The target is a phosphopantetheine-binding protein from Ktedonobacter: MAKDSGQATVSSRVYEILRPYAEGIALTPETHLSDDLNIDSIELVEVGVALEKEFSNKRFTITGLKSCPTVQDLVKLVEQTVAAEQVQSV

The starting binder is an antibody Fv, numbered sequentially along each chain: VH: QVQLVQSGGGLVQPGGSLRVSCAASGFTSSASITDWVRQAPGKGFEWVGRSIGLSGDWTTEYAASVRGRFTISRHTSEDLLYLELNTVKTEDTAVYFCARWDFDYDPETGRVKVYYIWGQGTMVTVSS VL: DIQMTQSPSSVSASVGDRVIITCRASQGIGNSLAWYQQKPGRAPRLLIYDGSNLQSGVPSRFSGRGSGTEFTLTINSLQPEDFATYYCQQTGGPTVTFGGGTKVEIK

Modelled complex:
């Protein structure tokens, strides 16, 4: 689903969600959410809320978010979550 | 309008148990982070514990002074929280407040505005 | 935990006085500090959030300054309704902690 003609990728959308926390710090795949961006537990939930809304209410658990120490880990989690098909009950 | 309405509390003997309730209304986020904070008569505030609900996850954390004795739980609706005080001591005498973080997503900016809303407080008295 | 040291513990003041209250954090908290007013039997009322931002409906005689580890609340011209206890609260760490409070009393 990646197109270069002005469409936002999952990665670029995650970076935009993280940018307010990165004032004065370059966001790279290796950037640590806690150690480099100083994202605490409250801010991690804040990020989770933004991700749920940005990605059509895909669910992101606190446990899943805590398992992502770096920006690259978070992007991967979001890509996997968006790519996953929900089992339809009806 | 967001609000927290507390109930329960009252008089309990040392070693006993009671429950304080915190009912939330008007919150729009799927996330719920609630702190419990207490204030002994004539004293300052002490944080008691926290619960975090996000996308079905539920986690709790407690101050050392109450760990193992107090439990934060919820009704099947995440809008009604309980603080269960067990094996209470006289030093647990305080007004207990719930305070909840409200997360308000702005789709135009992609930012989340964060608010911290207090309940009105519930008195718990531990006395022989 | 991040310890909050609040001073003074009390102040006697007259209407019209300037009152300055200080909180010091045991480690850096950026601007993640709030100031509250509390009257007996009531929940705390938020005055200042994020170190310096005045909450809606709070009179402009209240102001907050500071970042990092040192923060002040100033009441520029004390009014009769300002006699209360004031608390700082930090939310920059994993837990929430409060200063010990400052009781502002009528002289």
């Amino acid at each position: 689903m990646a197109k270069d003609s002005g469409q936002a990728t999952v990665s670029s959308r995650v970076y935009e969600i993280l940018r307010p926390y990165a004032e004065g710090i370059a966001l790279t795949p290796e950037t640590h959410l806690s150690d480099d961006l100083n994202i605490d537990s409250i801010e991690l939930v804040e990020v989770g809320v933004a991700l749920e809304k940005e990605f059509s209410n895909k669910r992101f658990t606190i446990t899943g978010l805590k398992s992502c120490p770096t920006v690259q880990d978070l992007v991967k989690l979001v890509e996997q979550t968006v790519a996953a098909e929900q089992v339809q009950s009806v | 309008q967001v609000q927290l309405v507390q109930s329960g509390g009252g008089l309990v003997q040392p070693g006993g148990s009671l429950r304080v309730s915190c009912a939330a209304s008007g919150f729009t986020s799927s996330a719920s982070i609630t702190d419990w904070v207490r204030q002994a008569p004539g004293k300052g505030f002490e944080w008691v514990g926290r619960s975090i609900g996000l996308s079905g996850d539920w986690t709790t954390e407690y101050a050392a002074s109450v760990r193992g004795r107090f439990t934060i739980s919820r009704h099947t609706s995440e809008d009604l929280l309980y603080l269960e005080l067990n094996t209470v001591k006289t030093e647990d005498t305080a007004v207990y407040f719930c305070a909840r973080w409200d997360f308000d997503y702005d789709p135009e900016t992609g930012r989340v505005k964060v608010y911290y809303i207090w309940g009105q407080g519930t008195m718990v008295t531990v006395s022989s | 935990d991040i310890q909050m040291t609040q001073s003074p513990s009390s102040v006697s003041a007259s209407v019209g006085d300037r009152v300055i209250i200080t909180c010091r954090a045991s480690q850096g908290i950026g601007n993640s500090l709030a100031w509250y007013q509390q009257k007996p039997g009531r929940a705390p009322r938020l005055l200042i959030y994020d170190g310096s931002n005045l909450q809606s409906g709070v009179p402009s005689r209240f102001s907050g300054r500071g970042s990092g580890t040192e923060f002040t609340l100033t009441i520029n011209s004390l009014q009769p309704e300002d006699f209360a206890t004031y608390y700082c609260q930090q939310t920059g760490g994993p837990t929430v902690t409060f200063g010990g409070g400052t009781k502002v009393e009528i002289k």

The site centres on a helical stretch of the target, where nonpolar Ile42, Val45 and Val49 lie among acidic Glu43, Glu46 and Glu52, and continues through a loop to Ile62 and Thr63. Residues labelled heavy or light belong to the antibody, and the rest to the target. All structures and binding effects are computed, not measured, and may be mistaken. Each mutant is compared with the template, the best design so far.

The mutant taking heavy arginine 50 to lysine is predicted to be affinity-lowering. Heavy Arg50, in CDR-H2, only grazes Ile42, yet with lysine the complex cannot be placed reliably. So faint a contact does not explain the loss.

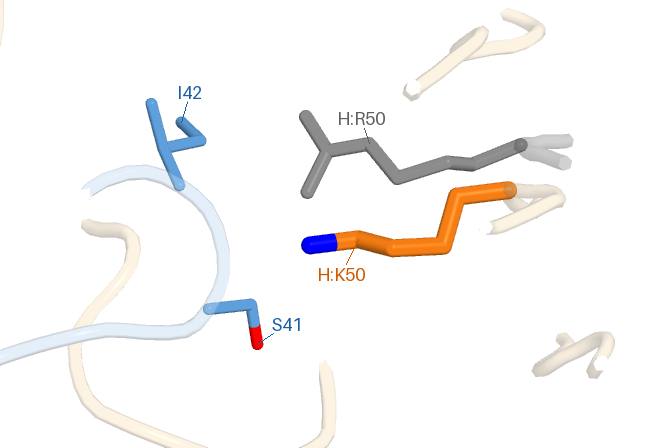
Heavy arginine 50 to lysine near Ser41 and Ile42, with the old side chain gray, the new one orange and target residues blue. In every panel, a dashed line is a polar contact in that particular model; some don't hold up in repeat predictions, and the text doesn't count them.

Here heavy isoleucine 33 to threonine is examined. Predicted binding is diminished by it. Heavy Ile33, in CDR-H1, rests against Ile42 and Val45, whereas the mutant has no dependable pose. Threonine keeps the branched shape but is smaller and polar, probably a poorer cover for this hydrophobic patch.

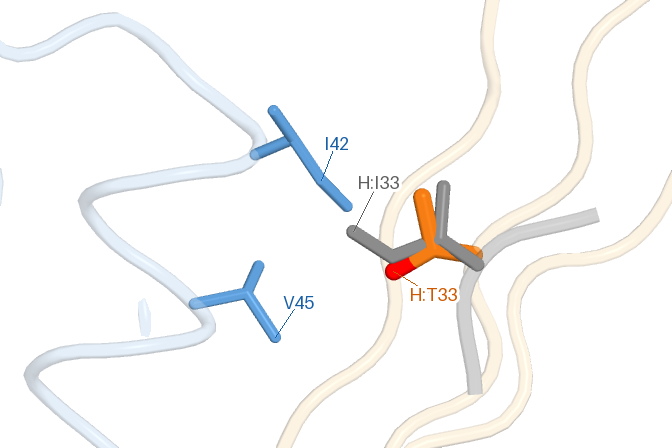
Heavy isoleucine 33 to threonine, with Ile42 and Val45.

Binding-wise, heavy valine 112 to leucine is modelled as impaired. The CDR-H3 valine fits against Glu46 and Ala50, and with leucine the binding geometry becomes uncertain. Both are nonpolar, so the longer side chain may simply lack room against the helix.

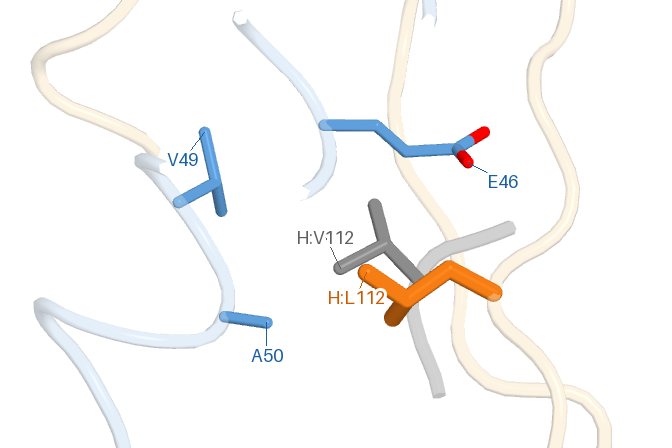
Heavy valine 112 to leucine, with Glu46, Val49 and Ala50.

The thing to know about heavy proline 107 to aspartate, paired with heavy arginine 111 to lysine, is that the predicted interaction stays about the same. Heavy position 107 makes no lasting contact in either form. Heavy Lys111 only brushes Pro20, where arginine packed, and heavy Tyr105 leaves Ala50. These contacts seem to count for little, and the starting design remains the template.

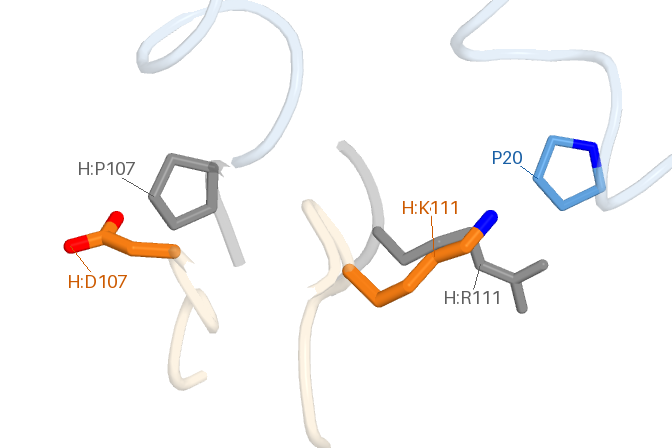
Heavy proline 107 to aspartate and arginine 111 to lysine, with Pro20.

Light threonine 91 to asparagine is predicted to be affinity-enhancing. In CDR-L3, threonine hardly reaches Asp40, while asparagine settles against Ile42. The backbone of heavy Ser55 also gains a hydrogen bond to Arg59. An amide with slightly more reach plausibly suits this border between acidic and nonpolar surface. This mutant becomes the template.

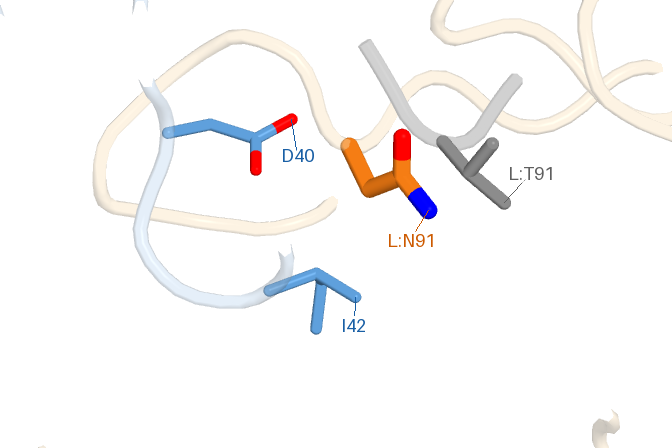
Light threonine 91 to asparagine, with Asp40 and Ile42.

Here heavy threonine 59 to tyrosine is examined together with light asparagine 91 to valine. Predicted binding is greatly diminished. Heavy Thr59 lay against Ile62, but tyrosine merely skims Lys66. Light Val91 gives up Ile42 and makes only glancing contact with Asp40, much like the original threonine. Heavy Phe103 also leaves Ile42, and the hydrogen bonds from heavy Ser55 to Arg59 and light Ser32 to Asp40 disappear. Either mutation could be responsible.

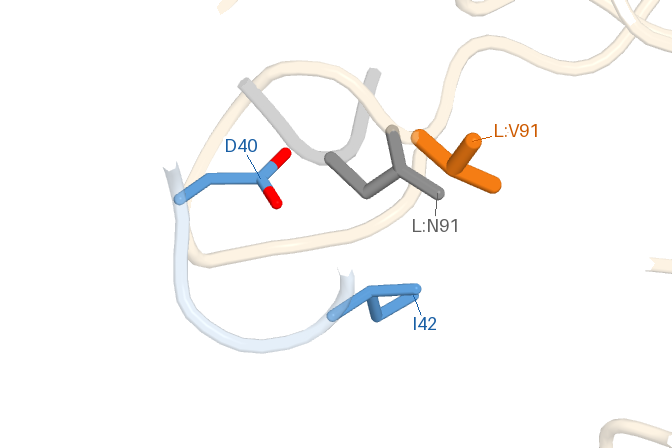
Light asparagine 91 to valine, with Asp40 and Ile42.

In predicted binding, light glycine 30 to asparagine is essentially unchanged. Glycine has no regular partner on the target, and asparagine extends from CDR-L1 to meet Asn38. An added contact at the rim need not bring a benefit, and the mutation is not kept.

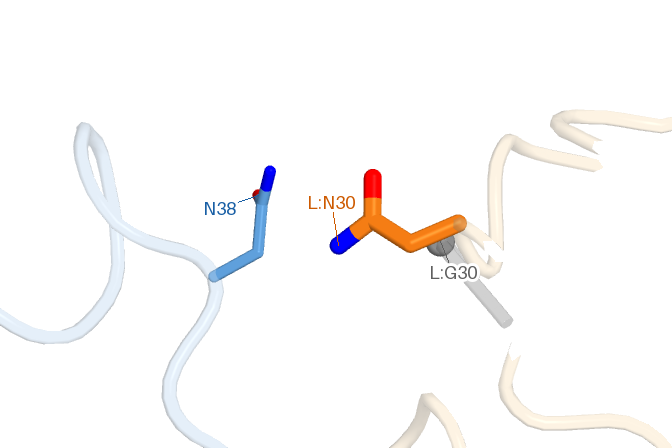
Light glycine 30 to asparagine, with Asn38.

Heavy serine 55 to lysine, combined with light glycine 92 to phenylalanine, sharply weakens the modelled interaction. Heavy Lys55 retains the contacts with Arg59 and forms a salt bridge with Glu52, but the serine's hydrogen bond to the Phe60 backbone is gone. Light position 92 stays clear of the target, while light Asp50 moves against the similarly charged Glu43. The salt bridge may be a poor exchange for a snug hydroxyl, though the phenylalanine could equally disturb its own loop.

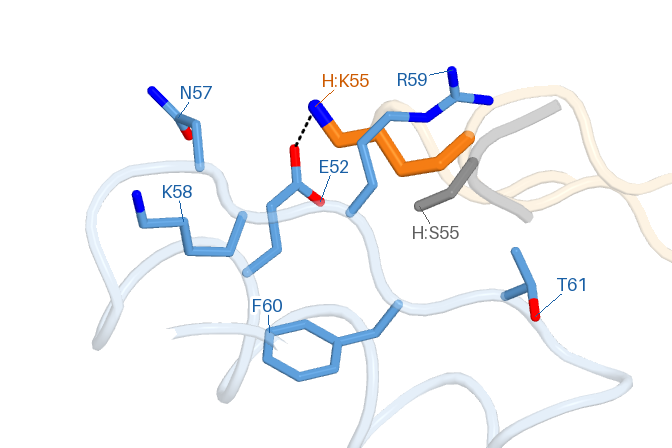
Heavy serine 55 to lysine, with Glu52 and the target stretch from Asn57 to Thr61.

Heavy threonine 59 to arginine is predicted to be strongly affinity-lowering. Packing against Ile62 gives way to a positive charge close to Lys66, and light Asn91 loses Ile42. Repulsion probably contributes, but uncharged tyrosine also abandoned Ile62, so bulk may be a shared problem.

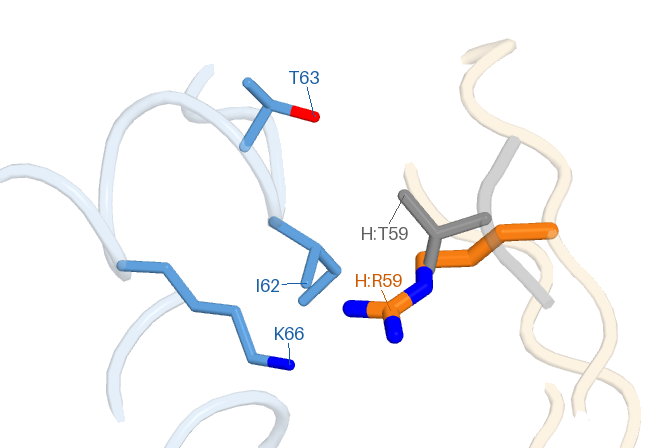
Heavy threonine 59 to arginine, with Ile62, Thr63 and Lys66.

Here heavy leucine 54 to lysine is examined. Computed binding falls steeply. The CDR-H2 leucine nestles against Thr61 and Ile62, and no convincing arrangement emerges with lysine. A likely reason is the cost of burying a charge in largely nonpolar surroundings.

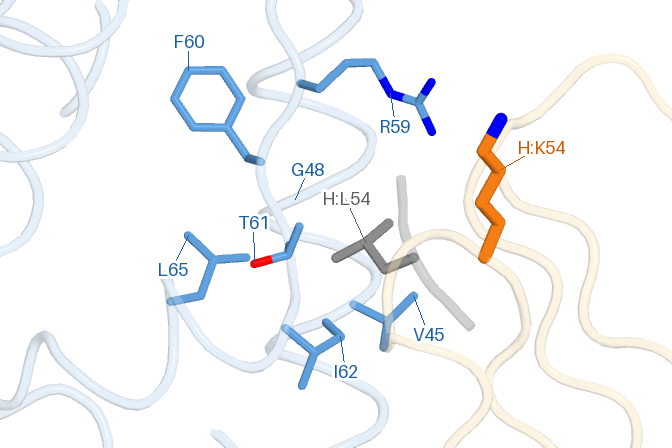
Heavy leucine 54 to lysine, with target residues including Val45, Phe60, Thr61 and Ile62.

Binding-wise, heavy glycine 56 to glutamine is predicted to be impaired. Both residues sit at the very edge of contact with Arg59. Neighbouring heavy Ser55 gains a hydrogen bond to Glu52 but loses its backbone bond to Arg59, and light Asn91 parts from Ile42. Glycine may permit a loop shape that glutamine strains.

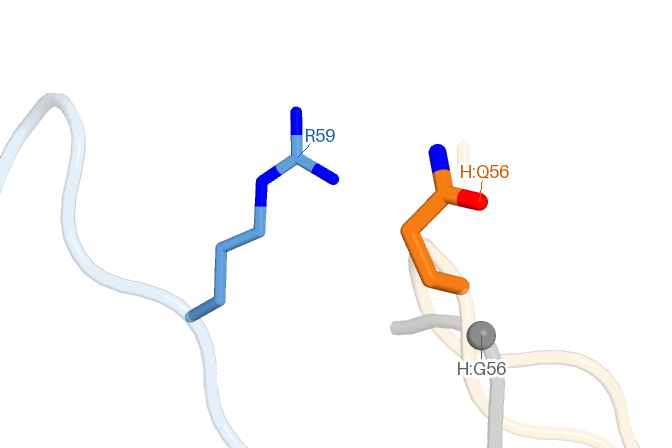
Heavy glycine 56 to glutamine, with Arg59.

Heavy aspartate 57 to arginine, made with heavy arginine 111 to tyrosine, greatly weakens the predicted interaction. Heavy Asp57 packed against Thr61 and Ile62 and hydrogen-bonded to the Ile62 and Thr63 backbone and the Thr63 side chain; heavy Arg111 lay on Pro20. The mutant finds no trustworthy pose. Arginine cannot replace a carboxylate as a hydrogen-bond acceptor, making heavy position 57 the likelier cause, although the two mutations are not separated.

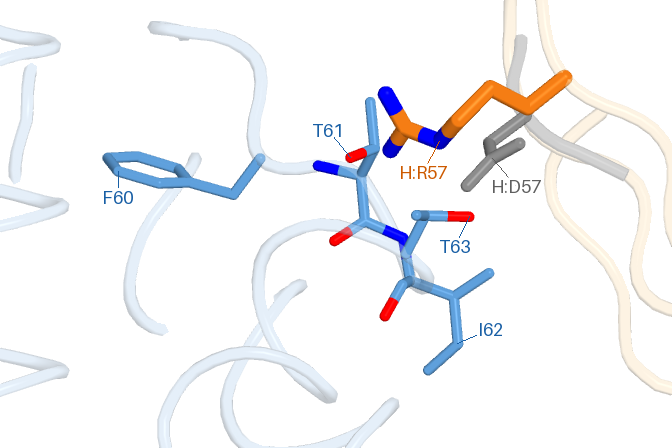
Heavy aspartate 57 to arginine, with Phe60 through Thr63, the mutant laid onto the template's pose.

Heavy threonine 59 to valine with heavy arginine 111 to histidine is predicted to be roughly affinity-preserving. Valine, close to threonine in shape, stays against Ile62, while histidine scarcely meets Pro20. Heavy Arg50 gains a hydrogen bond to Ser41, the heavy Ser55 backbone bonds to Glu52, and heavy Leu54 reaches Gly48, all without net benefit. Compactness seems to matter more than the hydroxyl at heavy position 59. The template stays as it is.

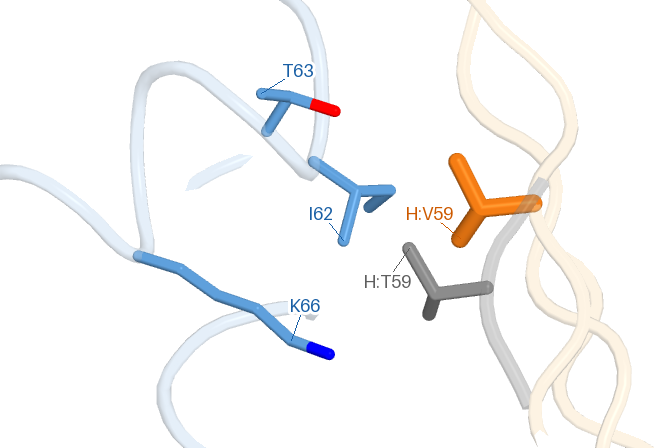
Heavy threonine 59 to valine, with Ile62, Thr63 and Lys66.

Here light glycine 51 to arginine is examined. Predicted binding is enhanced by it. Glycine makes no persistent contact, and the CDR-L2 arginine only just reaches Glu23, while light Asp50 comes against Glu43. These contacts explain little, though a positive charge may offset the nearby acids at a distance. The mutation joins light Asn91 in the template.

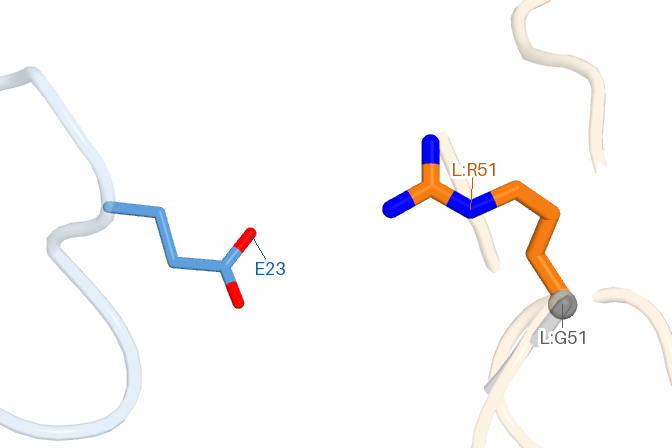
Light glycine 51 to arginine, with Glu23, the old binder laid onto the new pose.

Binding-wise, heavy serine 30 to tyrosine with heavy valine 114 to serine is modelled as improved. Heavy Tyr30 keeps the hydrogen bond to Glu52 and adds packing against it. Heavy Ser114 hydrogen-bonds to Glu46, which valine merely leaned on, while heavy Phe103 loses Ile42. Each hydroxyl suits its glutamate, but neither mutation can be credited alone. Both are kept.

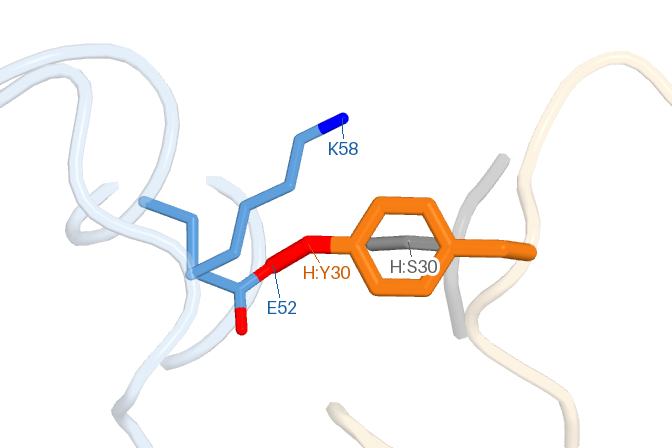
Heavy serine 30 to tyrosine, with Glu52 and Lys58.

This mutant is the best design overall, carrying heavy Tyr30 and Ser114 with light Arg51 and Asn91. It is predicted to bind far better than the start, with moderate confidence in the modelled interface: VH: QVQLVQSGGGLVQPGGSLRVSCAASGFTSYASITDWVRQAPGKGFEWVGRSIGLSGDWTTEYAASVRGRFTISRHTSEDLLYLELNTVKTEDTAVYFCARWDFDYDPETGRVKSYYIWGQGTMVTVSS VL: DIQMTQSPSSVSASVGDRVIITCRASQGIGNSLAWYQQKPGRAPRLLIYDRSNLQSGVPSRFSGRGSGTEFTLTINSLQPEDFATYYCQQNGGPTVTFGGGTKVEIK

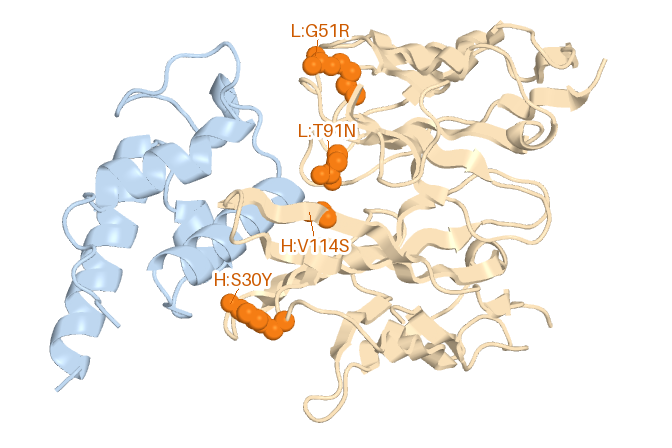
The final complex, target pale blue and binder pale orange, with side chains that differ from the start as orange spheres.

The predictions favor closely fitted nonpolar side chains along the target's helix: heavy Ile33 and Trp101 over Ile42, heavy Phe103 across Val45 and Val49, and compact heavy Val112 against Glu46, Val49 and Ala50. Around Phe60 to Thr63, they favor hydrophobic heavy Leu54, a small branched residue at heavy 59, glycine at heavy 56, and heavy Ser55 and Asp57 to hydrogen-bond with the target's backbone. Heavy Arg50 is also preferred over lysine.

The target's acids are well served in the final model by neutral donors: heavy Tyr30 for Glu52, heavy Ser114 for Glu46, and light Ser32 and Asn91 for Asp40. Light Asp50 remains a possible liability beside Asp40 and Glu43. Positive charge is favored at the periphery, at light 51, but every mutant introducing it at heavy 54, 55, 57 or 59 is predicted to bind far more weakly. The predictions likewise disfavor polarity at heavy 33 and extra bulk at heavy 59 or 112.